The target is a MoaD/ThiS family protein, or possibly one domain of it. Its binding site combines nonpolar side chains, flanking arginines and exposed backbone, spread over helices, strands and loops. No experimental measurements are used here: all structures and effects on binding are computational predictions.

Target sequence: MSVTVRIPTILRTYTGGKAEVSADGANLGEVISDLEKNHTGIAARVLDDQGKLRRFVNVYVNDDDVRFEQGLQTATPDGAGVSIIPAVAGG

Starting nanobody sequence: QVQLVESGGGLAQAGGSLRLSCAASGRTFSDYAVAWFRQPPGKEREFVAAGYWDGTPTYYADSVKGRFTISRDNAKNTVYLQMNSLKPEDTAVYYCAAGEDIGITIPEAVDYWGQGTQVTVSS

Modelled complex:
């Protein structure tokens, strides 16, 4: 499946400054692995050393928070939007 | 395990400058996002500045933007906070913070805290 991934500003050093990139995968975990192939180093900023989503990195698939779906196994159908949104301090 | 040690705090006059240093032992800062927090008297710890892996991008609290600069020297395993145009309201204990999570601007995302260094700015 081909999806569009929205990249937060602090990760754009890995995408050559691009706010959106394409990635392939049937689920979020595969999408992140595909991102790493083309944007070396980005997976380590989203996943911890056990391969789990980092606690303060939120990911949405078509506006659904994957923590309330199937996490890294959340399906990414063709044309889905994936948003990586780090938690930051308010104000 | 990482230990962080702040130095460079002290007494300054309003309008003056101080440079804080944070030295790490154990592992290099190249794997971490780094931040400075401060705790004013009687208040909760608040975010000041953050810098990422190669020193960019940087983020600043609005109250210090344009006056404070975070930097790092990964070869020396040291992070700095240059504080210019100091104001009495900058009086606080300043803490160095490091973590692998990109949410380092919130205290709960911090993996390692320094012991703190007191900064006092008199009018």
């Amino acid at each position: 499946m081909s999806v569009t991934v929205r990249i937060p500003t602090i990760l754009r050093t890995y995408t050559g400054g691009k706010a959106e990139v394409s990635a392939d995968g049937a689920n979020l975990g595969e999408v992140i692995s595909d991102l790493e192939k083309n944007h070396t180093g980005i997976a380590a900023r989203v996943l911890d050393d056990q391969g789990k989503l980092r606690r303060f990195v939120n990911v949405y698939v078509n506006d659904d928070d994957v923590r309330f779906e199937q996490g890294l196994q959340t399906a990414t159908p063709d044309g889905a939007g994936v948003s990586i949104i780090p938690a930051v301090a308010g104000g | 395990q990482v230990q962080l040690v702040e130095s460079g705090g002290g007494l300054a006059q309003a309008g003056g400058s101080l440079r804080l240093s944070c030295a790490a032992s154990g592992r290099t800062f190249s794997d971490y996002a780094v931040a400075w927090f401060r705790q004013p008297p009687g208040k909760e710890r608040e975010f000041v500045a953050a810098g990422y892996w190669d020193g960019t991008p940087t983020y600043y609290a609005d109250s210090v933007k344009g006056r404070f600069t975070i930097s790092r020297d990964n070869a020396k395993n040291t992070v700095y906070l240059q504080m210019n145009s100091l104001k009495p309201e900058d009086t606080a204990v300043y803490y160095c913070a490091a973590g692998e999570d990109i949410g380092i601007t919130i205290p709960e995302a911090v993996d390692y805290w320094g012991q703190g260094t007191q900064v006092t700015v008199s009018s």

Numbering is sequential along each chain and follows no antibody scheme. Initially the nanobody's CDR2 loop meets target Ile10 and Arg45, while CDR3 reaches Ile10, Leu11, Arg54, Phe56, Val57 and the stretch from Pro86 to Ala89. Each mutant is made from, and compared with, the best design so far, called the incumbent. Edited residues always belong to the binder, and the residues they touch to the target.

## Mutant 1: W53I + D54K

In CDR2, Trp53 packs against target Arg45, and Asp54 grazes Thr13. The mutant scores below the incumbent and has no reliable pose. Losing the broad indole ring may cost packing, and a lysine may be unwelcome at an arginine-bearing site.

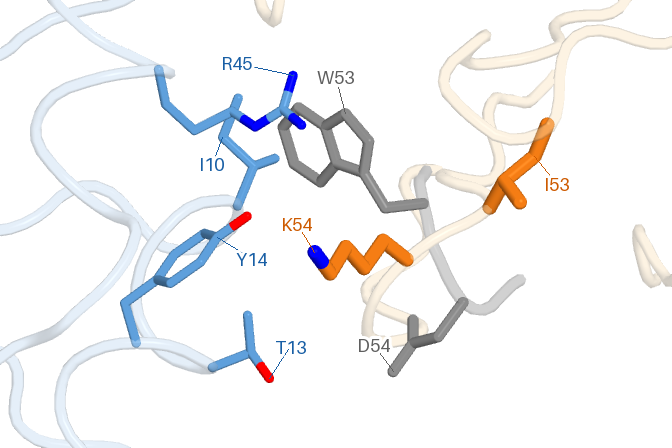
W53I + D54K, with old side chains in gray, new ones in orange, and target Ile10, Thr13, Tyr14 and Arg45 in blue. Here and below, any dashes link polar atoms that lie close in one sampled model; the discussion ignores those that don't recur across predictions.

## Mutant 2: Y52G + P57S

Both Tyr52 and Pro57 of CDR2 rest on target Ile10. The modelled interface improves, and this mutant becomes the incumbent. Gly52 hardly reaches Ile10, but Ser57 keeps that contact and hydrogen-bonds to the Thr9 backbone, while binder Asp54 settles against Thr13. Shedding both rings may let the loop sit more comfortably, with serine supplying a donor that proline lacks.

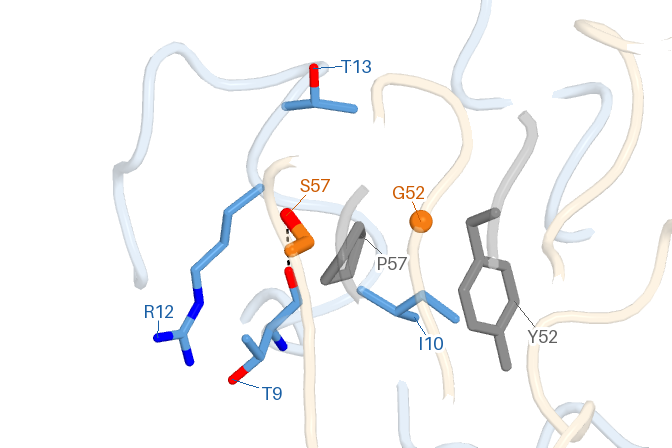
Y52G + P57S beside target Thr9, Ile10, Arg12 and Thr13.

## Mutant 3: W53Q + G103I

Trp53 now covers target Ile10 and Arg45, while Gly103 in CDR3 skims Phe56, Pro86 and Ala87. The pair is predicted to weaken binding greatly, and no dependable pose emerges. Glutamine gives up aromatic surface, and isoleucine may crowd a spot suited to glycine.

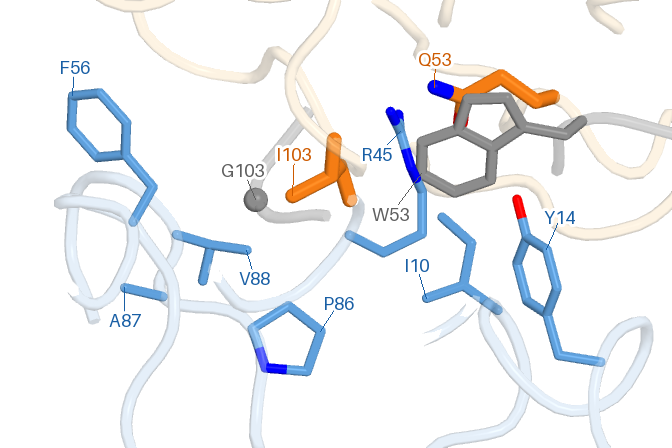
W53Q + G103I with target Ile10, Arg45, Phe56 and Pro86.

## Mutant 4: G52A + A109V

Gly52 lies just within reach of target Ile10, and Ala109 in CDR3 packs against Phe56. The modelled interface deteriorates sharply, leaving the pose uncertain. Position 52 previously held tyrosine, so bulk there is an unconvincing explanation; branched valine may instead fit poorly against Phe56.

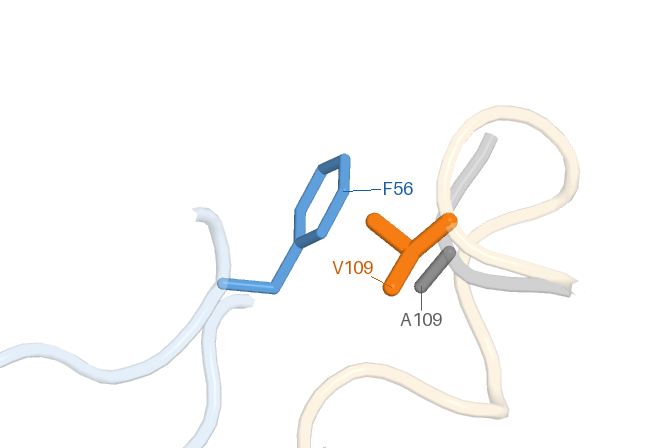
A109V beside target Phe56, with the mutant superposed on the incumbent's pose.

## Mutant 5: I102W + I106L

In CDR3, Ile102 nestles among target Ile10, Leu11, Val57 and Pro86, and Ile106 spans Phe56, Ala87, Val88 and Ala89. This mutant scores far below the incumbent and cannot be placed with confidence. Both replacements are hydrophobic, which suggests that shape matters too: tryptophan may overfill the hollow, and leucine branches differently.

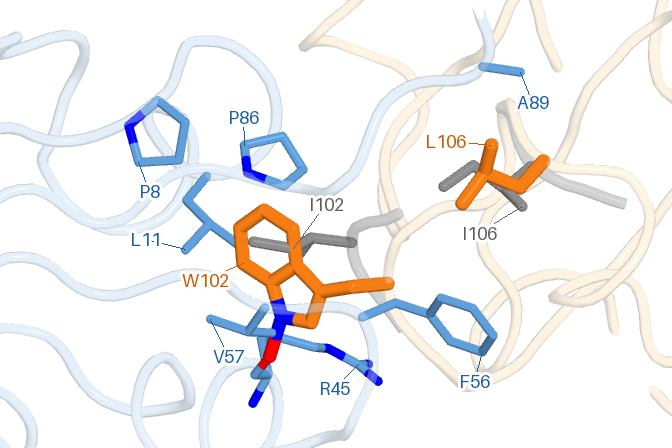
I102W + I106L among target Leu11, Phe56, Val57, Pro86 and Ala89.

## Mutant 6: D101V + E108V

Asp101 in CDR3 contacts target Arg54 and Phe56 and hydrogen-bonds to the latter's backbone; Glu108 also leans on Phe56. Replacing both acids is expected to hurt badly. No trustworthy pose remains, perhaps because valine's side chain cannot hydrogen-bond and the loop loses negative charge near the arginines.

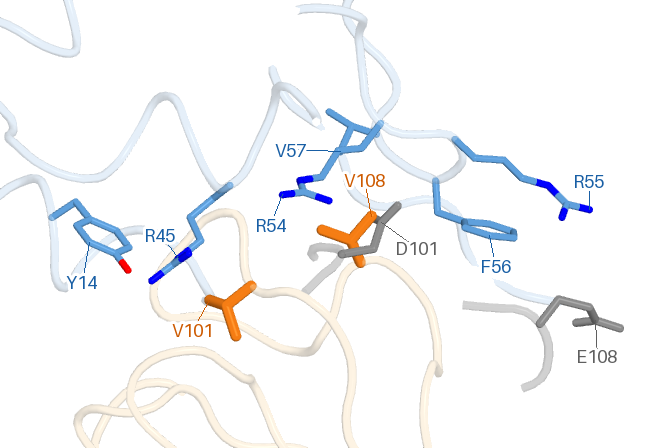
D101V + E108V superposed on the incumbent's pose, near target Arg54, Arg55 and Phe56.

## Mutant 7: E100S + D101E

Glu100 in CDR3 forms a salt bridge with target Arg54, next to Asp101 and its bond to the Phe56 backbone. Binding is predicted to weaken markedly, and the placement becomes unreliable. Glutamate preserves the charge at 101, but its extra methylene may misalign the hydrogen bond. The serine's share is unknown.

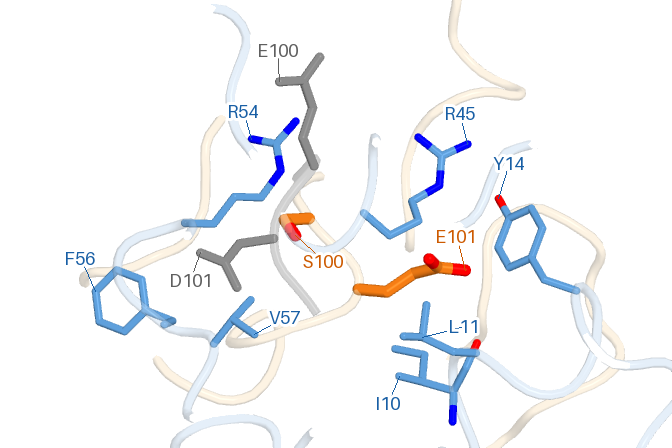
E100S + D101E overlaid on the incumbent's pose, with target Arg45, Arg54 and Phe56.

## Mutant 8: G52Y + W53T

Gly52 brushes target Ile10, and Trp53 lies across Ile10 and Arg45. The mutant falls far below the incumbent in score and lacks a credible pose. Since the starting design accommodates Tyr52, the loss of tryptophan is the likelier cause, although the edits are not separated.

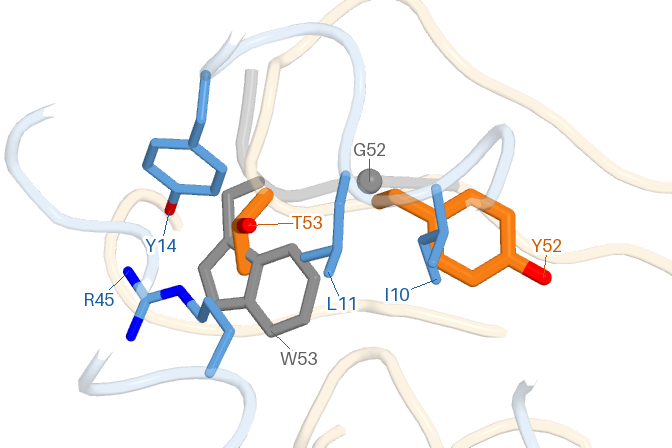
G52Y + W53T in the incumbent's pose, facing target Ile10, Leu11, Tyr14 and Arg45.

## Mutant 9: G103D + I106G

Gly103 sits lightly by target Phe56, Pro86 and Ala87, while Ile106 covers Phe56 and Ala87 to Ala89. The modelled interface deteriorates severely, with no settled pose. Plausibly, aspartate brings charge against a nonpolar patch just as glycine strips away its cover.

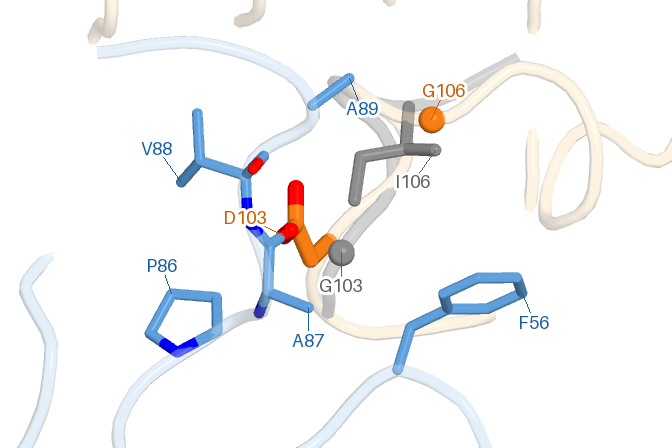
G103D + I106G beside target Phe56 and Pro86 to Ala89.

## Mutant 10: W53S + I106G

Trp53 supplies packing against target Ile10 and Arg45, and Ile106 against Phe56 and Ala87 to Ala89. These edits are expected to hurt greatly. The pose is unresolved, probably because both loops surrender nonpolar surface at once.

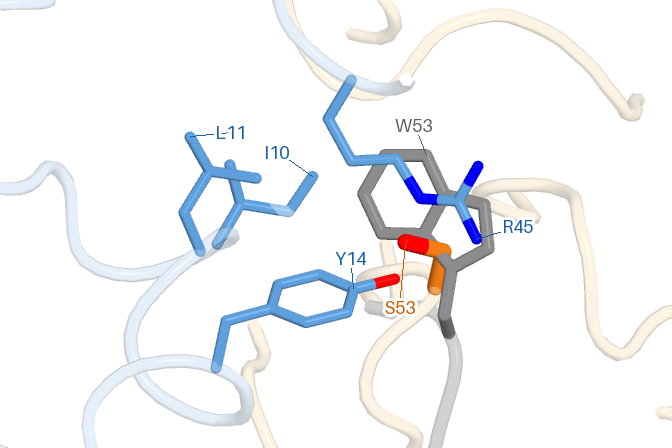
W53S overlaid on the incumbent's pose, near target Ile10, Leu11, Tyr14 and Arg45.

## Mutant 11: A33I + E100Q

Ala33 in CDR1 only just reaches target Ile10, and Glu100 pairs with Arg54. The edits are predicted to strengthen binding, and both are carried forward. Ile33 packs against Ile10, while Gln100 gives up the salt bridge and merely grazes Arg45 and Arg54.

Elsewhere in the binder, Trp53 gains target Tyr14 but leaves Ile10, Asp54 stops packing against Thr13, and Asp101 adds a hydrogen bond to the Arg55 backbone. Fuller burial of Ile10 and this new bond may outweigh the lost ion pair, though neither edit can be credited alone.

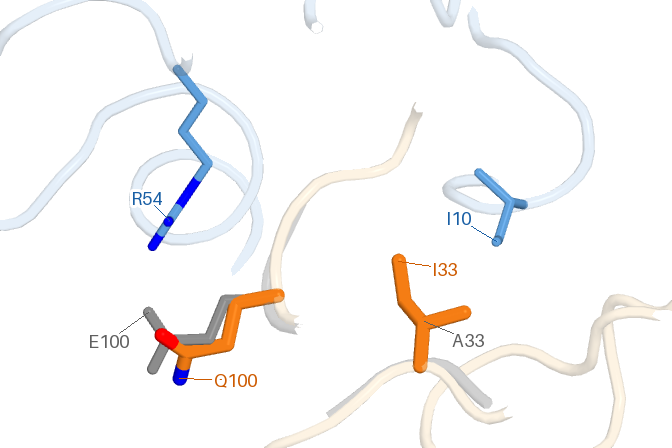
A33I + E100Q with target Ile10 and Arg54.

## Mutant 12: W53S + T105Y

Trp53 now contacts target Leu11, Tyr14 and Arg45, and Thr105 in CDR3 skims Ala87 and Val88. The mutant scores well below the incumbent. Tyr105 packs against Pro86 and Val88, but Ser53 scarcely touches Thr13 and Tyr14. Binder Ile33 and Gln100 gain contacts with target Arg45, Ser57 bonds to the Thr13 backbone, and binder Tyr59 leaves Ile10. These rearrangements seem unable to make up for the missing indole.

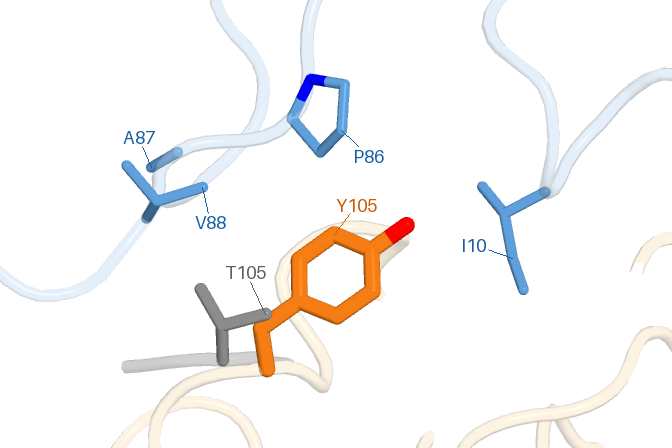
T105Y near target Ile10, Pro86, Ala87 and Val88.

## Mutant 13: I102L + I106P

Ile102 fills the space between target Ile10, Leu11, Val57 and Pro86, and Ile106 lies along Phe56 and Ala87 to Ala89. The modelled interface deteriorates greatly. Leu102 keeps its partners and adds Arg45, whereas Pro106 retains only Phe56. Binder Tyr59 and Thr105 find new backbone bonds, to target Ile10 and Ala87 respectively, and Tyr59 also meets Val88. Proline's lost packing and constrained backbone may explain the decline, though leucine could contribute.

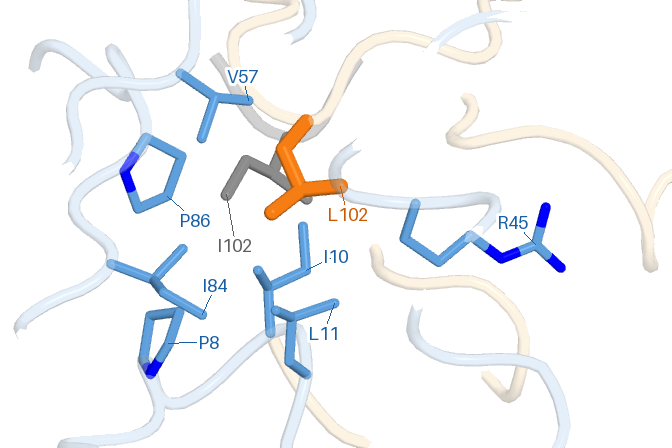
I102L among target Ile10, Leu11, Arg45, Val57 and Pro86.

## Mutant 14: D101Y + I102V

Asp101 hydrogen-bonds to the backbone of target Arg55 and Phe56, beside Ile102 in its nonpolar hollow. A large weakening of binding is predicted, without a convincing pose. Tyrosine probably cannot reproduce the compact bonding geometry, and valine may underfill the hollow.

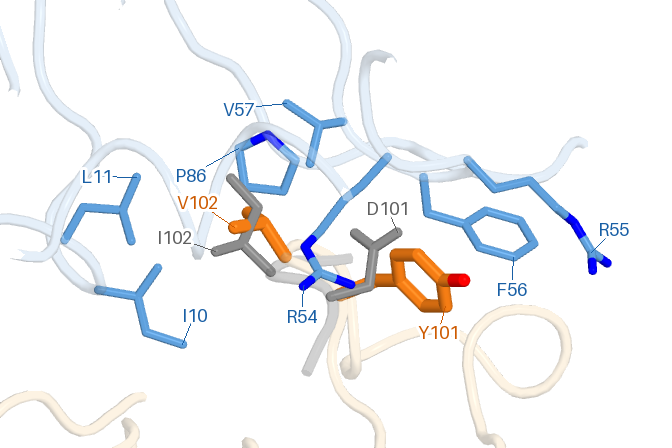
D101Y + I102V with target Leu11, Arg55, Phe56, Val57 and Pro86.

## Mutant 15: D54N + G103W

Asp54 now hydrogen-bonds to target Thr13, and Gly103 passes close to Phe56, Pro86 and Ala87. The change is expected to hurt severely, and the pose is indeterminate. Asparagine can still hydrogen-bond, so crowding by tryptophan is the more plausible cause.

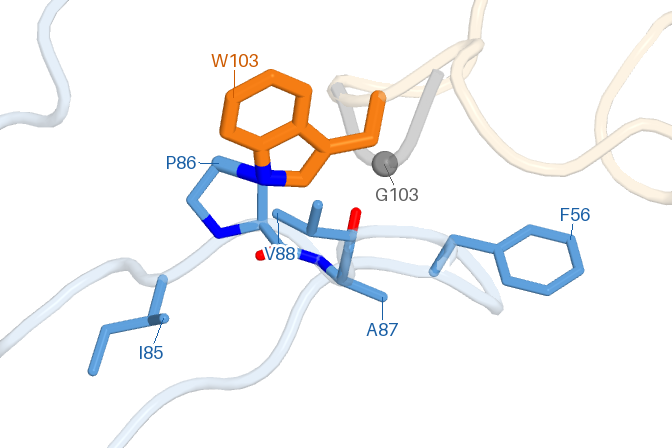
G103W beside target Phe56, Pro86, Ala87 and Val88.

## Mutant 16: T105Y + A109R

Thr105 makes glancing contact with target Ala87 and Val88, and Ala109 abuts Phe56. This pair scores far below the incumbent, with no secure placement. Arginine may be too large beside Phe56. Tyr105 finds room in mutant 12, but that design also fares poorly, so it remains suspect.

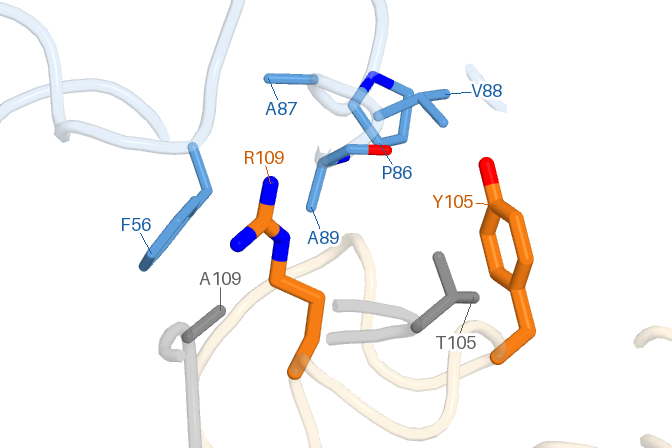
T105Y + A109R against target Phe56 and Pro86 to Ala89.

## Mutant 17: D101R + G103P

Asp101 holds the backbone of target Arg55 and Phe56, while Gly103 borders Phe56, Pro86 and Ala87. The modelled interface deteriorates drastically and yields no reliable pose. Arginine reverses the charge near the target's own arginines, and proline may forbid a loop shape that glycine allows.

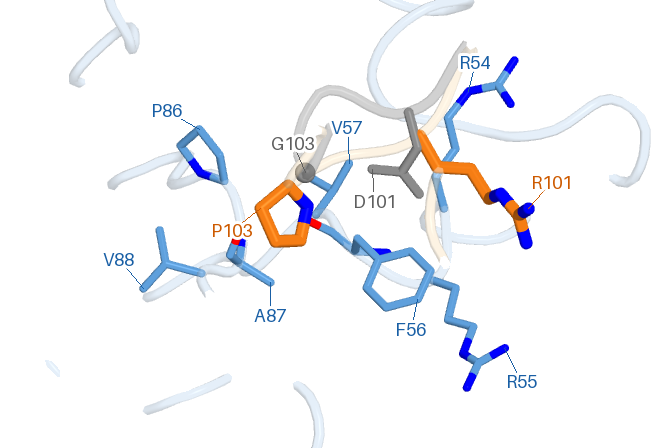
D101R + G103P superposed on the incumbent's pose, by target Arg54, Arg55, Phe56 and Pro86.

## Mutant 18: I102L + G103D

Ile102 engages target Ile10, Leu11, Val57 and Pro86, with Gly103 lightly touching Phe56, Pro86 and Ala87. Predicted binding weakens steeply, and the pose is doubtful. Leu102 keeps its contacts in mutant 13, which points tentatively to aspartate as the greater disruption.

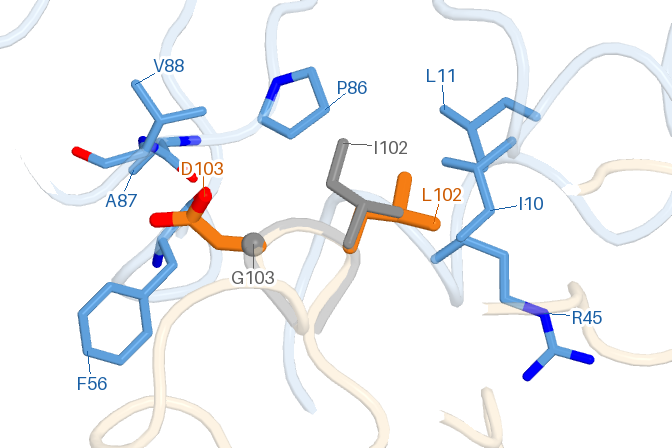
I102L + G103D in the incumbent's pose, with target Ile10, Leu11, Phe56 and Pro86.

## Mutant 19: S57W + I106V

Ser57 bonds to the backbone of target Thr9 and touches Ile10, while Ile106 covers Phe56 and Ala87 to Ala89. The modelled interface improves greatly, and the mutant becomes the incumbent. Trp57 hydrogen-bonds to Thr9 and packs against both Thr9 and Ile10; Val106 keeps its partners except Ala89. Binder Trp53 regains target Ile10 as Tyr59 leaves it, and Thr105 bonds to the Ala89 backbone. The indole probably combines a donor with broad packing, while valine preserves isoleucine's β-branching, but their contributions are not isolated.

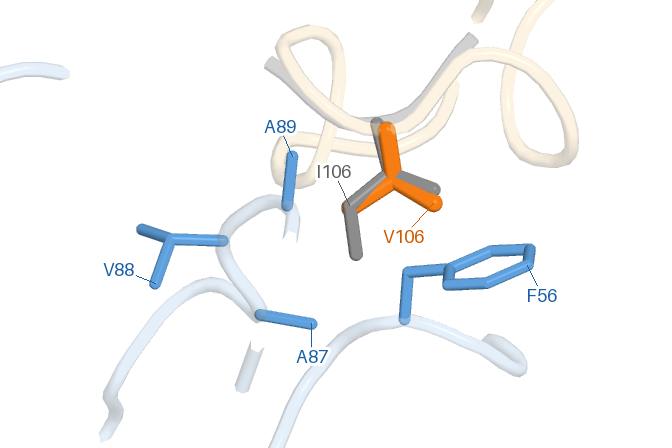
I106V beside target Phe56, Ala87, Val88 and Ala89.

## What the target asks of a binder

The best design overall is mutant 19, carrying A33I + Y52G + P57W + E100Q + I106V. It scores far above the starting nanobody, and its interface is predicted with confidence.

Final sequence: QVQLVESGGGLAQAGGSLRLSCAASGRTFSDYIVAWFRQPPGKEREFVAAGGWDGTWTYYADSVKGRFTISRDNAKNTVYLQMNSLKPEDTAVYYCAAGQDIGITVPEAVDYWGQGTQVTVSS

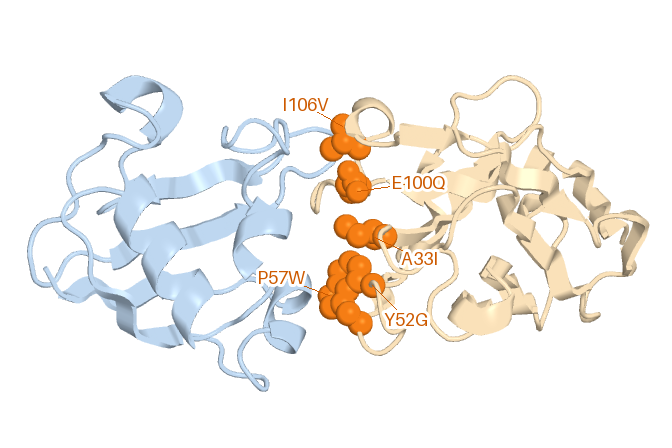
The final complex, with the target in pale blue, the binder in pale orange and side chains differing from the start as orange spheres.

The predictions favor enclosing target Ile10 with nonpolar binder side chains: Ile33, Trp53, Trp57 and Ile102. Trp53 also reaches target Leu11, Tyr14 and Arg45, and Ile102 reaches Leu11, Val57 and Pro86. Around target Phe56, they favor a β-branched aliphatic residue at binder position 106, a small one at 109 and glycine at 103, with Glu108 alongside.

The favored polar contacts run from binder Asp101 to the target's Arg55 and Phe56 backbone, Thr105 to the Ala89 backbone, Asp54 to Thr13 and Trp57 to Thr9. The salt bridge to target Arg54 appears dispensable.

Because edits come in pairs, warnings about single positions remain inferences. With that reservation, the predictions argue against shrinking binder Trp53, replacing Asp101, Ile102 or Gly103, enlarging Thr105 or Ala109, and putting glycine or proline at 106.